User: The target is an acyl carrier protein from Acidobacteriota.
Target sequence: MPPSILDQVRLIASDVFAYQADRIDTTSSPQTIESWDSVQHLNLVLALEDRFQVQLSPEDIERMQTIGDIANLLATKLKTISG
Starting binder sequence: SEEEEARREAILRLRLRQLDLLARQLKWFIENGEGYERQIRAIMFEVRELIAVAEEEEEEDEDESEEERALRRRLLEYARRLLEEARAALAAAQ

Predicted structure:
Amino acid sequence: MPPSILDQVRLIASDVFAYQADRIDTTSSPQTIESWDSVQHLNLVLALEDRFQVQLSPEDIERMQTIGDIANLLATKLKTISG
Amino acid sequence: SEEEEARREAILRLRLRQLDLLARQLKWFIENGEGYERQIRAIMFEVRELIAVAEEEEEEDEDESEEERALRRRLLEYARRLLEEARAALAAAQ
């Protein structure tokens, strides 16, 4: 069963922030994840670009306020045909 | 130790990738004209923070390897150049 975009984002964020994946949901944000500061935000963008093979624009990056926002943004940029 | 040294080098390489991302964003903001001064200043803040951390590490790192020194030097050169580009863009917009 292929992992959802959301599940993949949760695992990447878990790795970048050193935060348990099962505590990350669509409402998770810099306000709920202590380690999600500006530096780690840059690291998250880099990891997402690498994993999903996309380039995130400055406008995209500004819209990345929650894990849910990120998952929705990536879904828009990608077709979910295969894994 | 070799493990600690490799970890410090990996961190420096990550910071260089962060600078590449900031450079892409800066280039986009500059190319897309007026109205992005706030975003350019935010990039400058992040770049200055990277410089400050690197300069502090340079002063405090007793066990710096040759590779670590080279990466830090490259980081500082790149960051300072990016900062000058951002300053020039803001001056031209005034």
Nothing here was measured in a lab: the structures are modelled, and each effect is judged from how a structure prediction model scores the interface. The first candidate makes two changes in the binder's helix 1, L21M and F29M. L21 packs against the target's L42, V45 and L46, and F29 against its P58. Is predicted binding lower or higher after these changes?

Advisor: Much lower, by prediction. The model finds no reliable placement for the variant, so no new contacts can be read. One likely factor is that methionine gives up the flat aromatic ring that F29 lays on P58. The two changes came together, so neither can be blamed alone, and the starting design remains the working design.

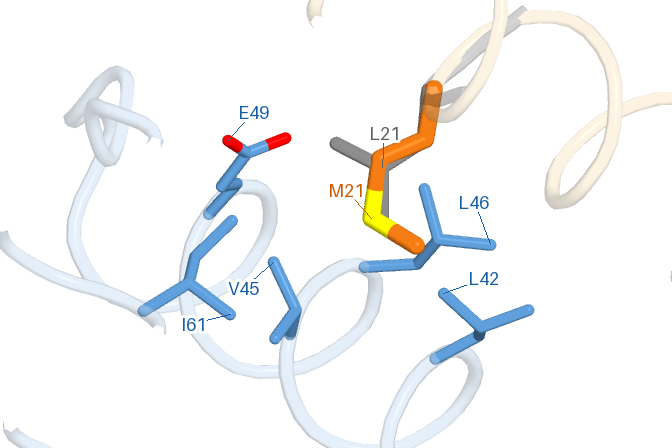
L21M in close-up, laid onto the earlier design's pose, with the old side chain gray, the new one orange and the target's L42, V45 and L46 among the residues in blue. Dashes in these pictures mark polar contacts in a single prediction; the text counts only contacts that most of the models share.

User: The next candidate pairs F29Y in helix 1 with E46L in helix 2. F29 still packs on the target's P58, and E46 hydrogen-bonds to its S38. What is the expected binding outcome relative to the working design?

Advisor: Likely improved, by a plain margin in the predictions. Y29 now packs on the target's E62 and hydrogen-bonds to it, while L46 swaps its hydrogen bond for packing on S38. Tyrosine probably helps by keeping an aromatic ring while adding a hydroxyl that can meet an acidic residue. How much each change contributes is unknown. Both are carried forward.

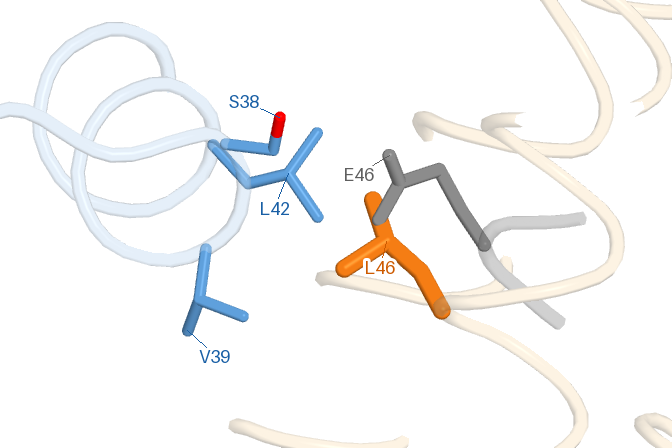
E46L in close-up, with the target's S38, V39 and L42.

User: Now L21V and R24M, both in helix 1. L21 sits against the target's L42, V45 and L46, and R24 forms a salt bridge with its E49. Do these changes impair predicted binding?

Advisor: Yes, severely, according to the model. The pose is too uncertain to show what V21 or M24 would touch. Methionine has no charge with which to answer E49, which may explain part of the loss, though the shorter valine could matter too. The working design is unchanged.

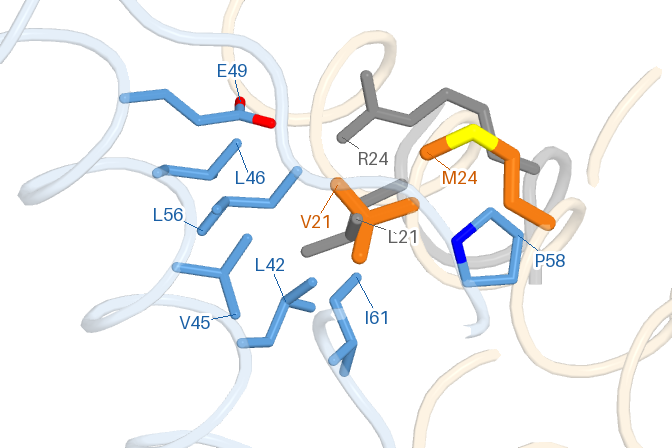
L21V and R24M in close-up, with target residues including L42, V45, L46 and E49.

User: The next candidate carries R17F and W28F, again in helix 1. R17 packs on the target's L46 and forms a salt bridge with its D50. W28 packs on P58 and E59. Gain, loss or neutral for predicted binding?

Advisor: Loss, and a large one in the predictions. No dependable arrangement emerges for either phenylalanine. F17 cannot keep the charge pairing with D50, a plausible reason for the drop, but the smaller ring at 28 is not ruled out. Neither change is kept.

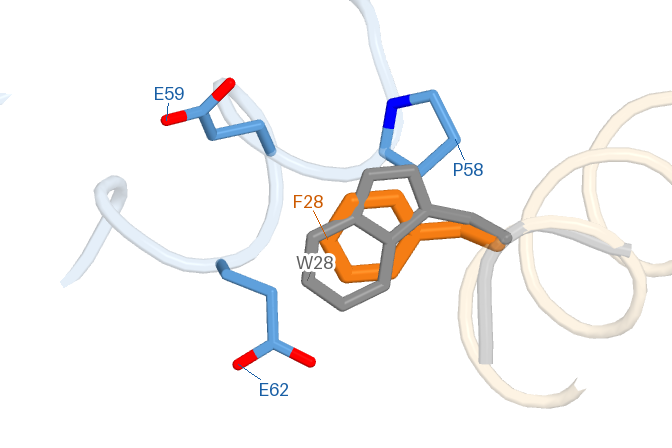
W28F in close-up, laid onto the earlier design's pose, with the target's P58, E59 and E62.

User: Moving to helix 2, the candidate is L46I with V47I. L46 packs on the target's S38, while V47 has no steady contact with the target. Is predicted binding lower or higher?

Advisor: Lower, plainly but not drastically, in the model's estimate. I46 still packs on S38 and also reaches the target's V39, and I47 gains nothing steady. On contacts alone this looks no worse than before, so they do not explain the result. L46 and V47 stay in the working design.

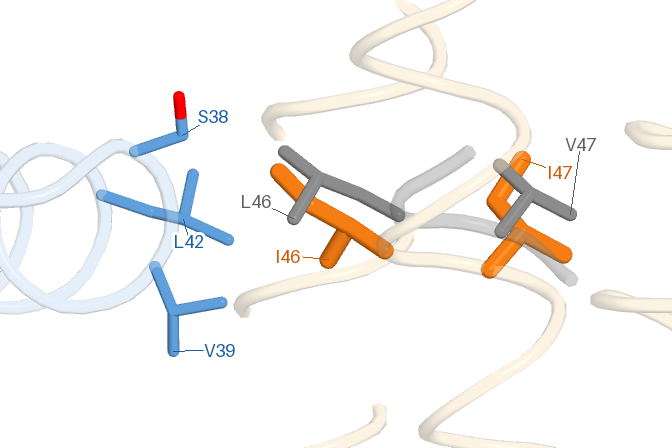
L46I and V47I in close-up, with the target's S38, V39 and L42.

User: Next come L14D and L21M in helix 1. L14 makes only marginal contact with the target's N43 and L46, whereas L21 packs firmly on L42, V45 and L46. What is the expected outcome relative to the working design?

Advisor: Likely impaired, and heavily, as predicted. The modelled complex is not well enough defined to list contacts. L21M has now appeared with two different partners and fared badly both times, which suggests that methionine suits this spot poorly, although L14D could add to the damage. The working design stands.

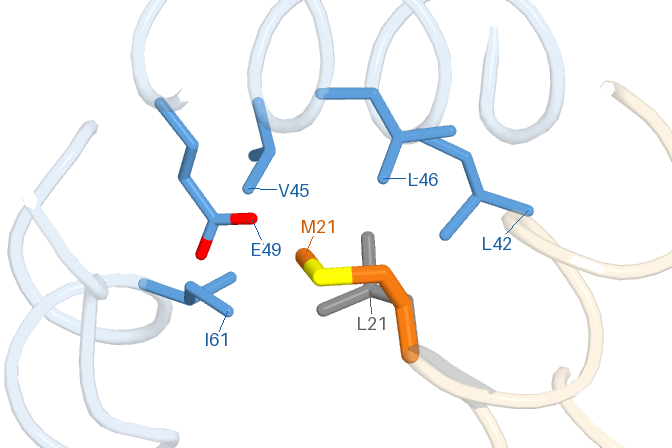
L21M in close-up, laid onto the earlier design's pose, with target residues including L42, V45 and L46.

User: This candidate combines R17Y in helix 1 with L46T in helix 2. R17 packs on the target's L46 and pairs with the charge on D50; the binder's own L46 packs on the target's S38. Do the changes impair predicted binding?

Advisor: Yes, the model expects a large impairment. It offers no trustworthy position for Y17 or T46. Tyrosine, like phenylalanine before it, lacks the positive charge that D50 would favor, which is a reasonable partial explanation. Threonine's share cannot be separated, and both changes are dropped.

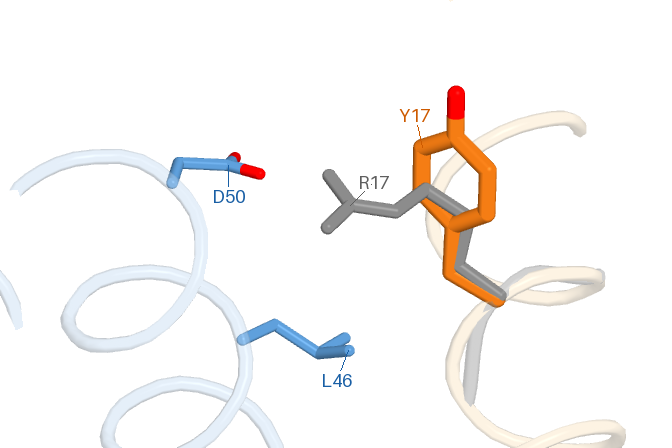
R17Y in close-up, laid onto the earlier design's pose, with the target's L46 and D50.

User: Now L14Q in helix 1 and E68S in helix 3. L14 only grazes the target's N43 and L46, and E68 has no steady contact with the target. Label the candidate: gain, loss or neutral?

Advisor: Gain, a plain one by prediction. Q14 forms a hydrogen bond with the target's N43, and S68 still touches nothing steadily. Elsewhere, R17 loses its salt bridge with D50 in this model. A polar side chain probably suits polar N43 better than leucine does, but E68S came along, so the credit stays shared. Both changes join the working design.

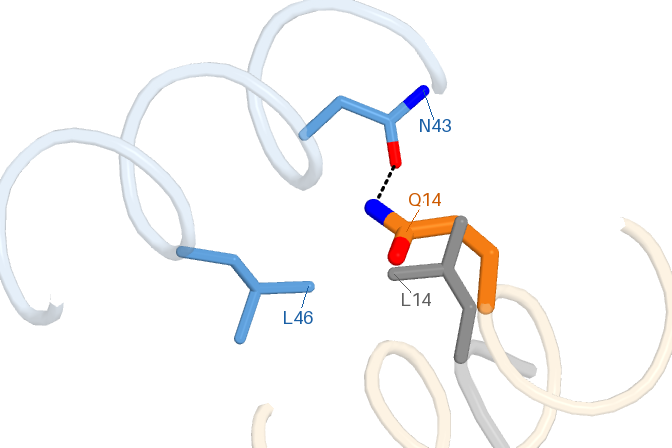
L14Q in close-up, with the target's N43 and L46.

User: The next candidate has R17Q and L21R in helix 1. R17 currently packs on the target's L46, without the salt bridge, and L21 packs on L42, V45 and L46. Is predicted binding lower or higher?

Advisor: Far lower, the predictions say. Neither new side chain can be placed with confidence. R21 would bring a positive charge to a patch formed by L42, V45 and L46, all nonpolar, and that is a likely source of trouble. R17Q may contribute as well. The working design keeps R17 and L21.

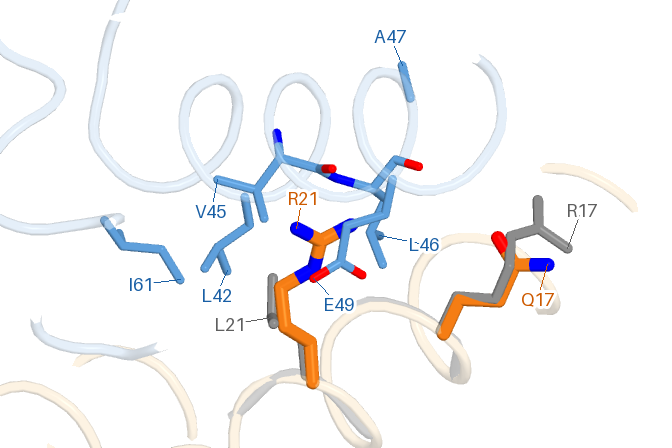
R17Q and L21R in close-up, laid onto the earlier design's pose, with target residues including L42, V45 and L46.

User: Consider Y29D in helix 1 with L46A in helix 2. Y29 packs on the target's P58 and hydrogen-bonds to its E62, while the binder's L46 packs on S38. What binding outcome is expected relative to the working design?

Advisor: Likely impaired, again by a large predicted margin. The interface is not resolved clearly enough to say what D29 and A46 touch. Aspartate removes the aromatic ring and puts a negative charge where the target already has E62, so repulsion is plausible. Alanine's smaller side chain may also cost something. Neither is adopted.

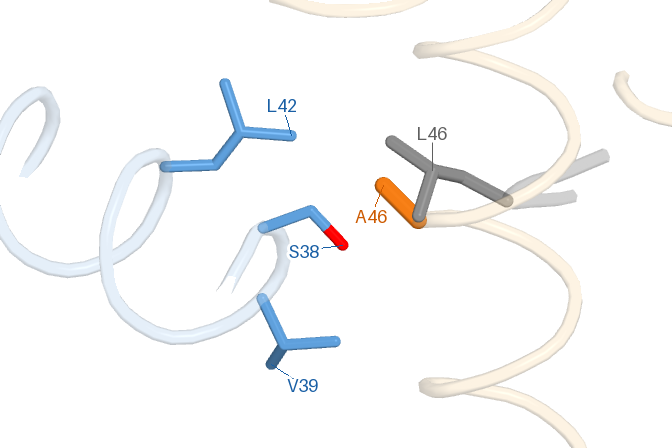
L46A in close-up, with the target's S38, V39 and L42.

User: R17Q returns, this time with Q18D, both in helix 1. R17 packs on the target's L46. Q18 packs on L42 and hydrogen-bonds to N43. Do these changes impair predicted binding?

Advisor: Yes, strongly, in the model's view. It gives no firm pose from which to read contacts. D18 would set a negative charge beside the nonpolar L42, a probable handicap. R17Q has now been part of two large predicted losses, but never alone, so its own effect remains uncertain. The working design does not change.

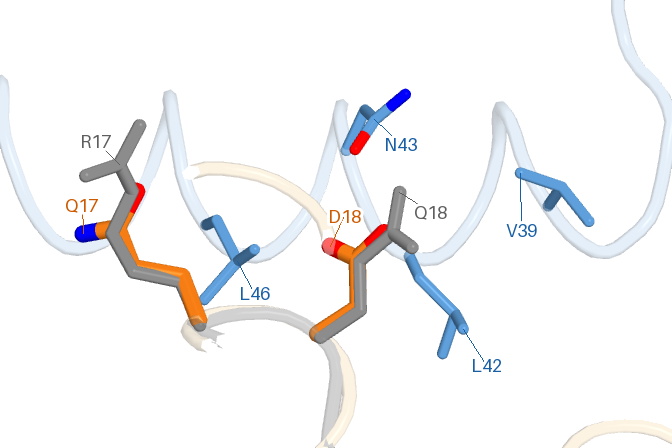
R17Q and Q18D in close-up, laid onto the earlier design's pose, with the target's V39, L42, N43 and L46.

User: Two more helix 1 changes: Q18V and Q25M. Q18 has its packing on the target's L42 and its hydrogen bond to N43, and Q25 packs on P58 and I61. Gain, loss or neutral?

Advisor: Gain, a plain improvement by prediction. V18 keeps the packing on L42 but gives up the hydrogen bond to N43. M25 packs on P58 and I61 as glutamine did, and R17 regains its salt bridge with D50. Nonpolar side chains probably suit these nonpolar neighbors better, though the pair cannot be split. Both changes are carried forward.

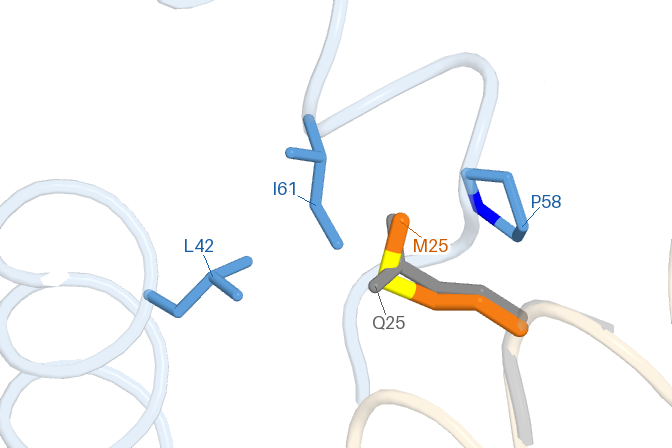
Q25M in close-up, with the target's L42, P58 and I61.

User: The next candidate is R24T in helix 1 with L46H in helix 2. R24 has a salt bridge with the target's E49, packs on Q55 and hydrogen-bonds to the backbone of L56. The binder's L46 packs on S38. Is predicted binding lower or higher?

Advisor: Much lower, as modelled. No settled pose shows where T24 or H46 would go. Threonine is short and uncharged, so it cannot replace arginine's pairing with E49, a likely part of the cost. Histidine at 46 may matter too. R24 and L46 remain.

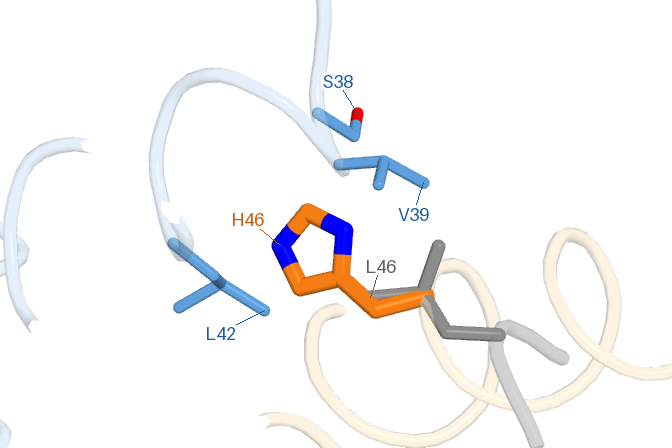
L46H in close-up, with the target's S38, V39 and L42.

User: Now Q14H in helix 1 and Y36K in a loop. Q14 hydrogen-bonds to the target's N43, and Y36 is only marginally in contact with E59. What is the expected outcome relative to the working design?

Advisor: Likely impaired, with a large predicted drop. Yet H14 keeps the hydrogen bond to N43 and packs on that residue as well, while K36 merely loses Y36's faint contact. These contacts do not account for so large a loss, and the pairing hides which change is responsible. The working design keeps Q14 and Y36.

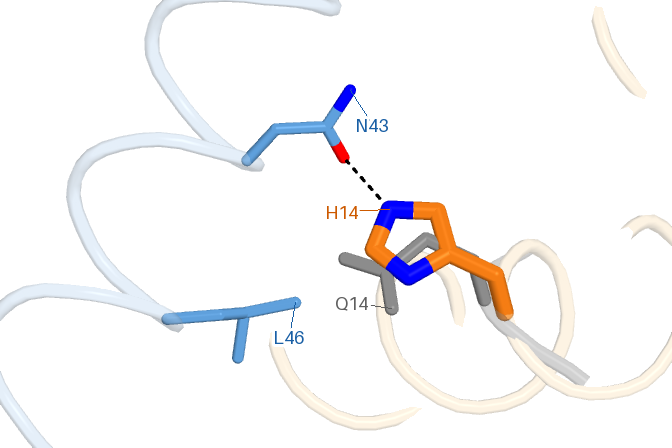
Q14H in close-up, with the target's N43 and L46.

User: What about R24I and M25I, neighbors in helix 1? R24 holds the target's E49, Q55 and the backbone of L56, and M25 packs on P58 and I61. Do these changes impair predicted binding?

Advisor: Yes, badly, if the model is right. It cannot position either isoleucine with confidence. I24 has neither the charge for E49 nor a polar group for the backbone of L56, which probably hurts. I25 is still nonpolar, so its part is harder to judge. Both changes are set aside.

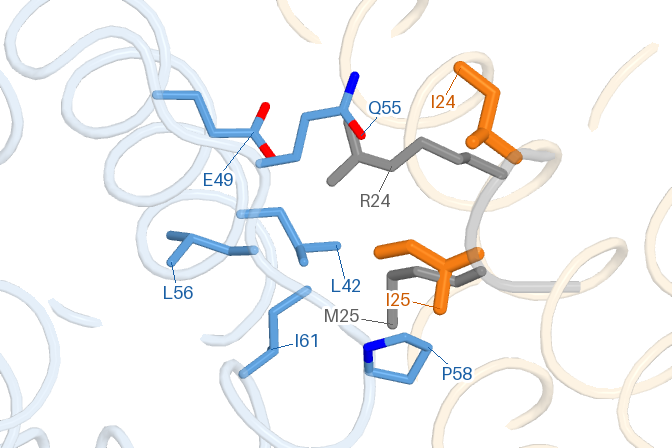
R24I and M25I in close-up, with target residues including E49, Q55, L56, P58 and I61.

User: The next candidate makes L22F and Y29F in helix 1. L22 packs on the target's L42, and Y29 now packs on P58, with no hydrogen bond to E62 in the current model. Label it: gain, loss or neutral?

Advisor: Loss, and a large one by prediction. The new contacts cannot be read reliably. F29 was present in the starting design, so it is not obviously disruptive by itself; the bulkier ring at 22 may fit poorly against L42. That is only a guess, since the two were not tried apart. L22 and Y29 stay.

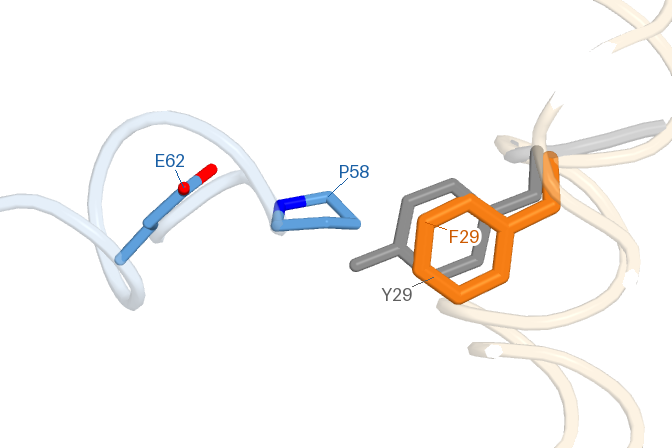
Y29F in close-up, with the target's P58 and E62.

User: Next, R17E in helix 1 with L46I in helix 2. R17 packs on the target's L46 and has its salt bridge with D50, and the binder's L46 packs on S38. Is predicted binding lower or higher?

Advisor: Far lower, the model predicts. E17 has only a slight contact with the target's L46 and no salt bridge, while I46 packs on S38 and L42. Reversing the charge opposite D50 would replace attraction with repulsion, a likely major factor. Still, L46I also accompanied an earlier, smaller loss. The working design is kept as it is.

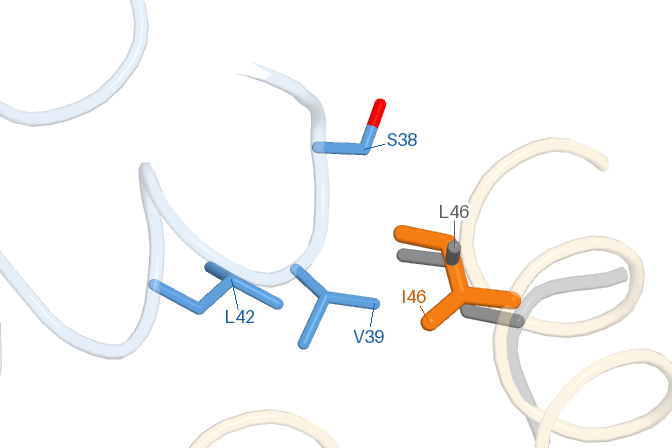
L46I in close-up, with the target's S38, V39 and L42.

User: Now V18Q and M25E, both in helix 1. V18 packs on the target's L42, and M25 packs on P58 and I61. What binding outcome is expected relative to the working design?

Advisor: Likely impaired, by a wide predicted margin. The model leaves the position of both side chains unclear. E25 would place a negative charge against nonpolar P58 and I61, which is probably unfavorable. Glutamine at 18 was workable in earlier designs, so it seems the less likely culprit, but that is not proven. V18 and M25 remain.

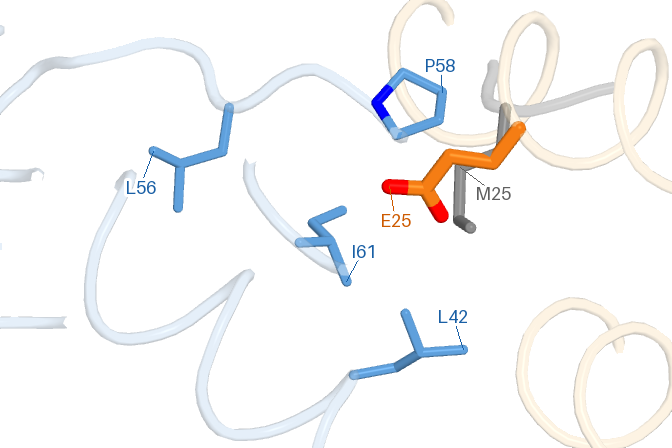
M25E in close-up, with the target's L42, L56, P58 and I61.

User: The next candidate is R24L with M25N in helix 1. R24 makes its salt bridge with the target's E49, packs on Q55 and bonds to the backbone of L56; M25 packs on P58 and I61. Do the changes impair predicted binding?

Advisor: Yes, the predicted impairment is large. There is no clear pose to supply new contacts. Leucine is nonpolar and cannot answer the charge on E49, so losing arginine is a plausible cause, and the polar asparagine may fit P58 and I61 less well. Neither change is accepted.

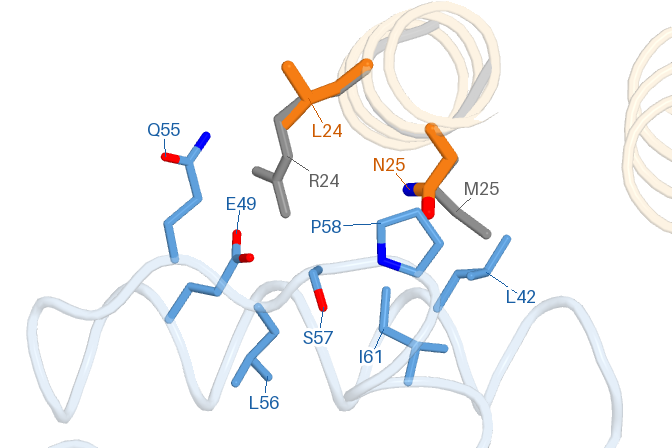
R24L and M25N in close-up, laid onto the earlier design's pose, with target residues including E49, Q55, L56, P58 and I61.

User: Which design is best overall?

Advisor: The working design that gained Q18V and Q25M. It also carries F29Y, E46L, L14Q and E68S, and it is predicted to bind far better than the starting design.
Final binder sequence: SEEEEARREAILRQRLRVLDLLARMLKWYIENGEGYERQIRAIMFLVRELIAVAEEEEEEDEDESEESRALRRRLLEYARRLLEEARAALAAAQ

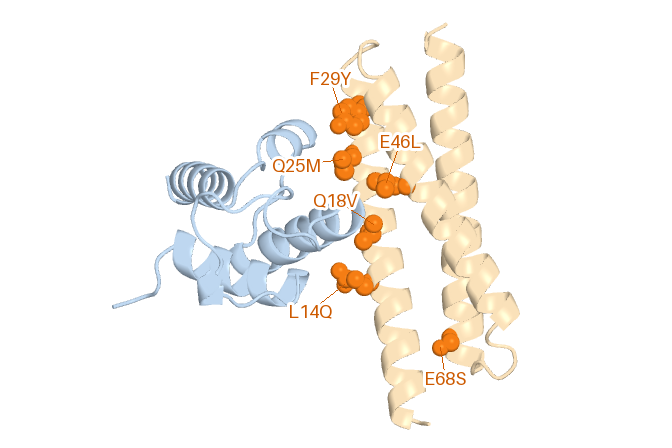
The whole final complex, with the target in pale blue, the binder in pale orange and the side chains that differ from the start shown as orange spheres.

User: What does this target want from a binder, then?

Advisor: The predictions favor a first helix that matches nonpolar side chains to the target's nonpolar patch and positive charges to its acidic residues. At the center, L21 packs on the target's L42, V45 and L46, with L22 and V18 also on L42. Leucine is the safest choice at 21: methionine, valine and arginine all appeared in large predicted losses, though always with a partner.

R17 and R24 face the target's D50 and E49. Every replacement tried at either position came with a large predicted loss, whether aromatic, nonpolar, polar or, at 17, negative. Keeping arginine at both is the favored course, even though no change there was tested alone.

Toward P58, the predictions favor aromatic W28 and Y29, with nonpolar M25 packing on P58 and I61. Avoid acidic side chains here. Being nonpolar is not enough at 25, since isoleucine also appeared in a losing pair.

At the edges, Q14 offers a polar partner for N43, and L46 in helix 2 packs on S38. Isoleucine, threonine, alanine and histidine at 46 all came with predicted losses, but the contacts do not fully say why. Histidine at 14 is a similar caution: keeping a contact does not guarantee a good prediction.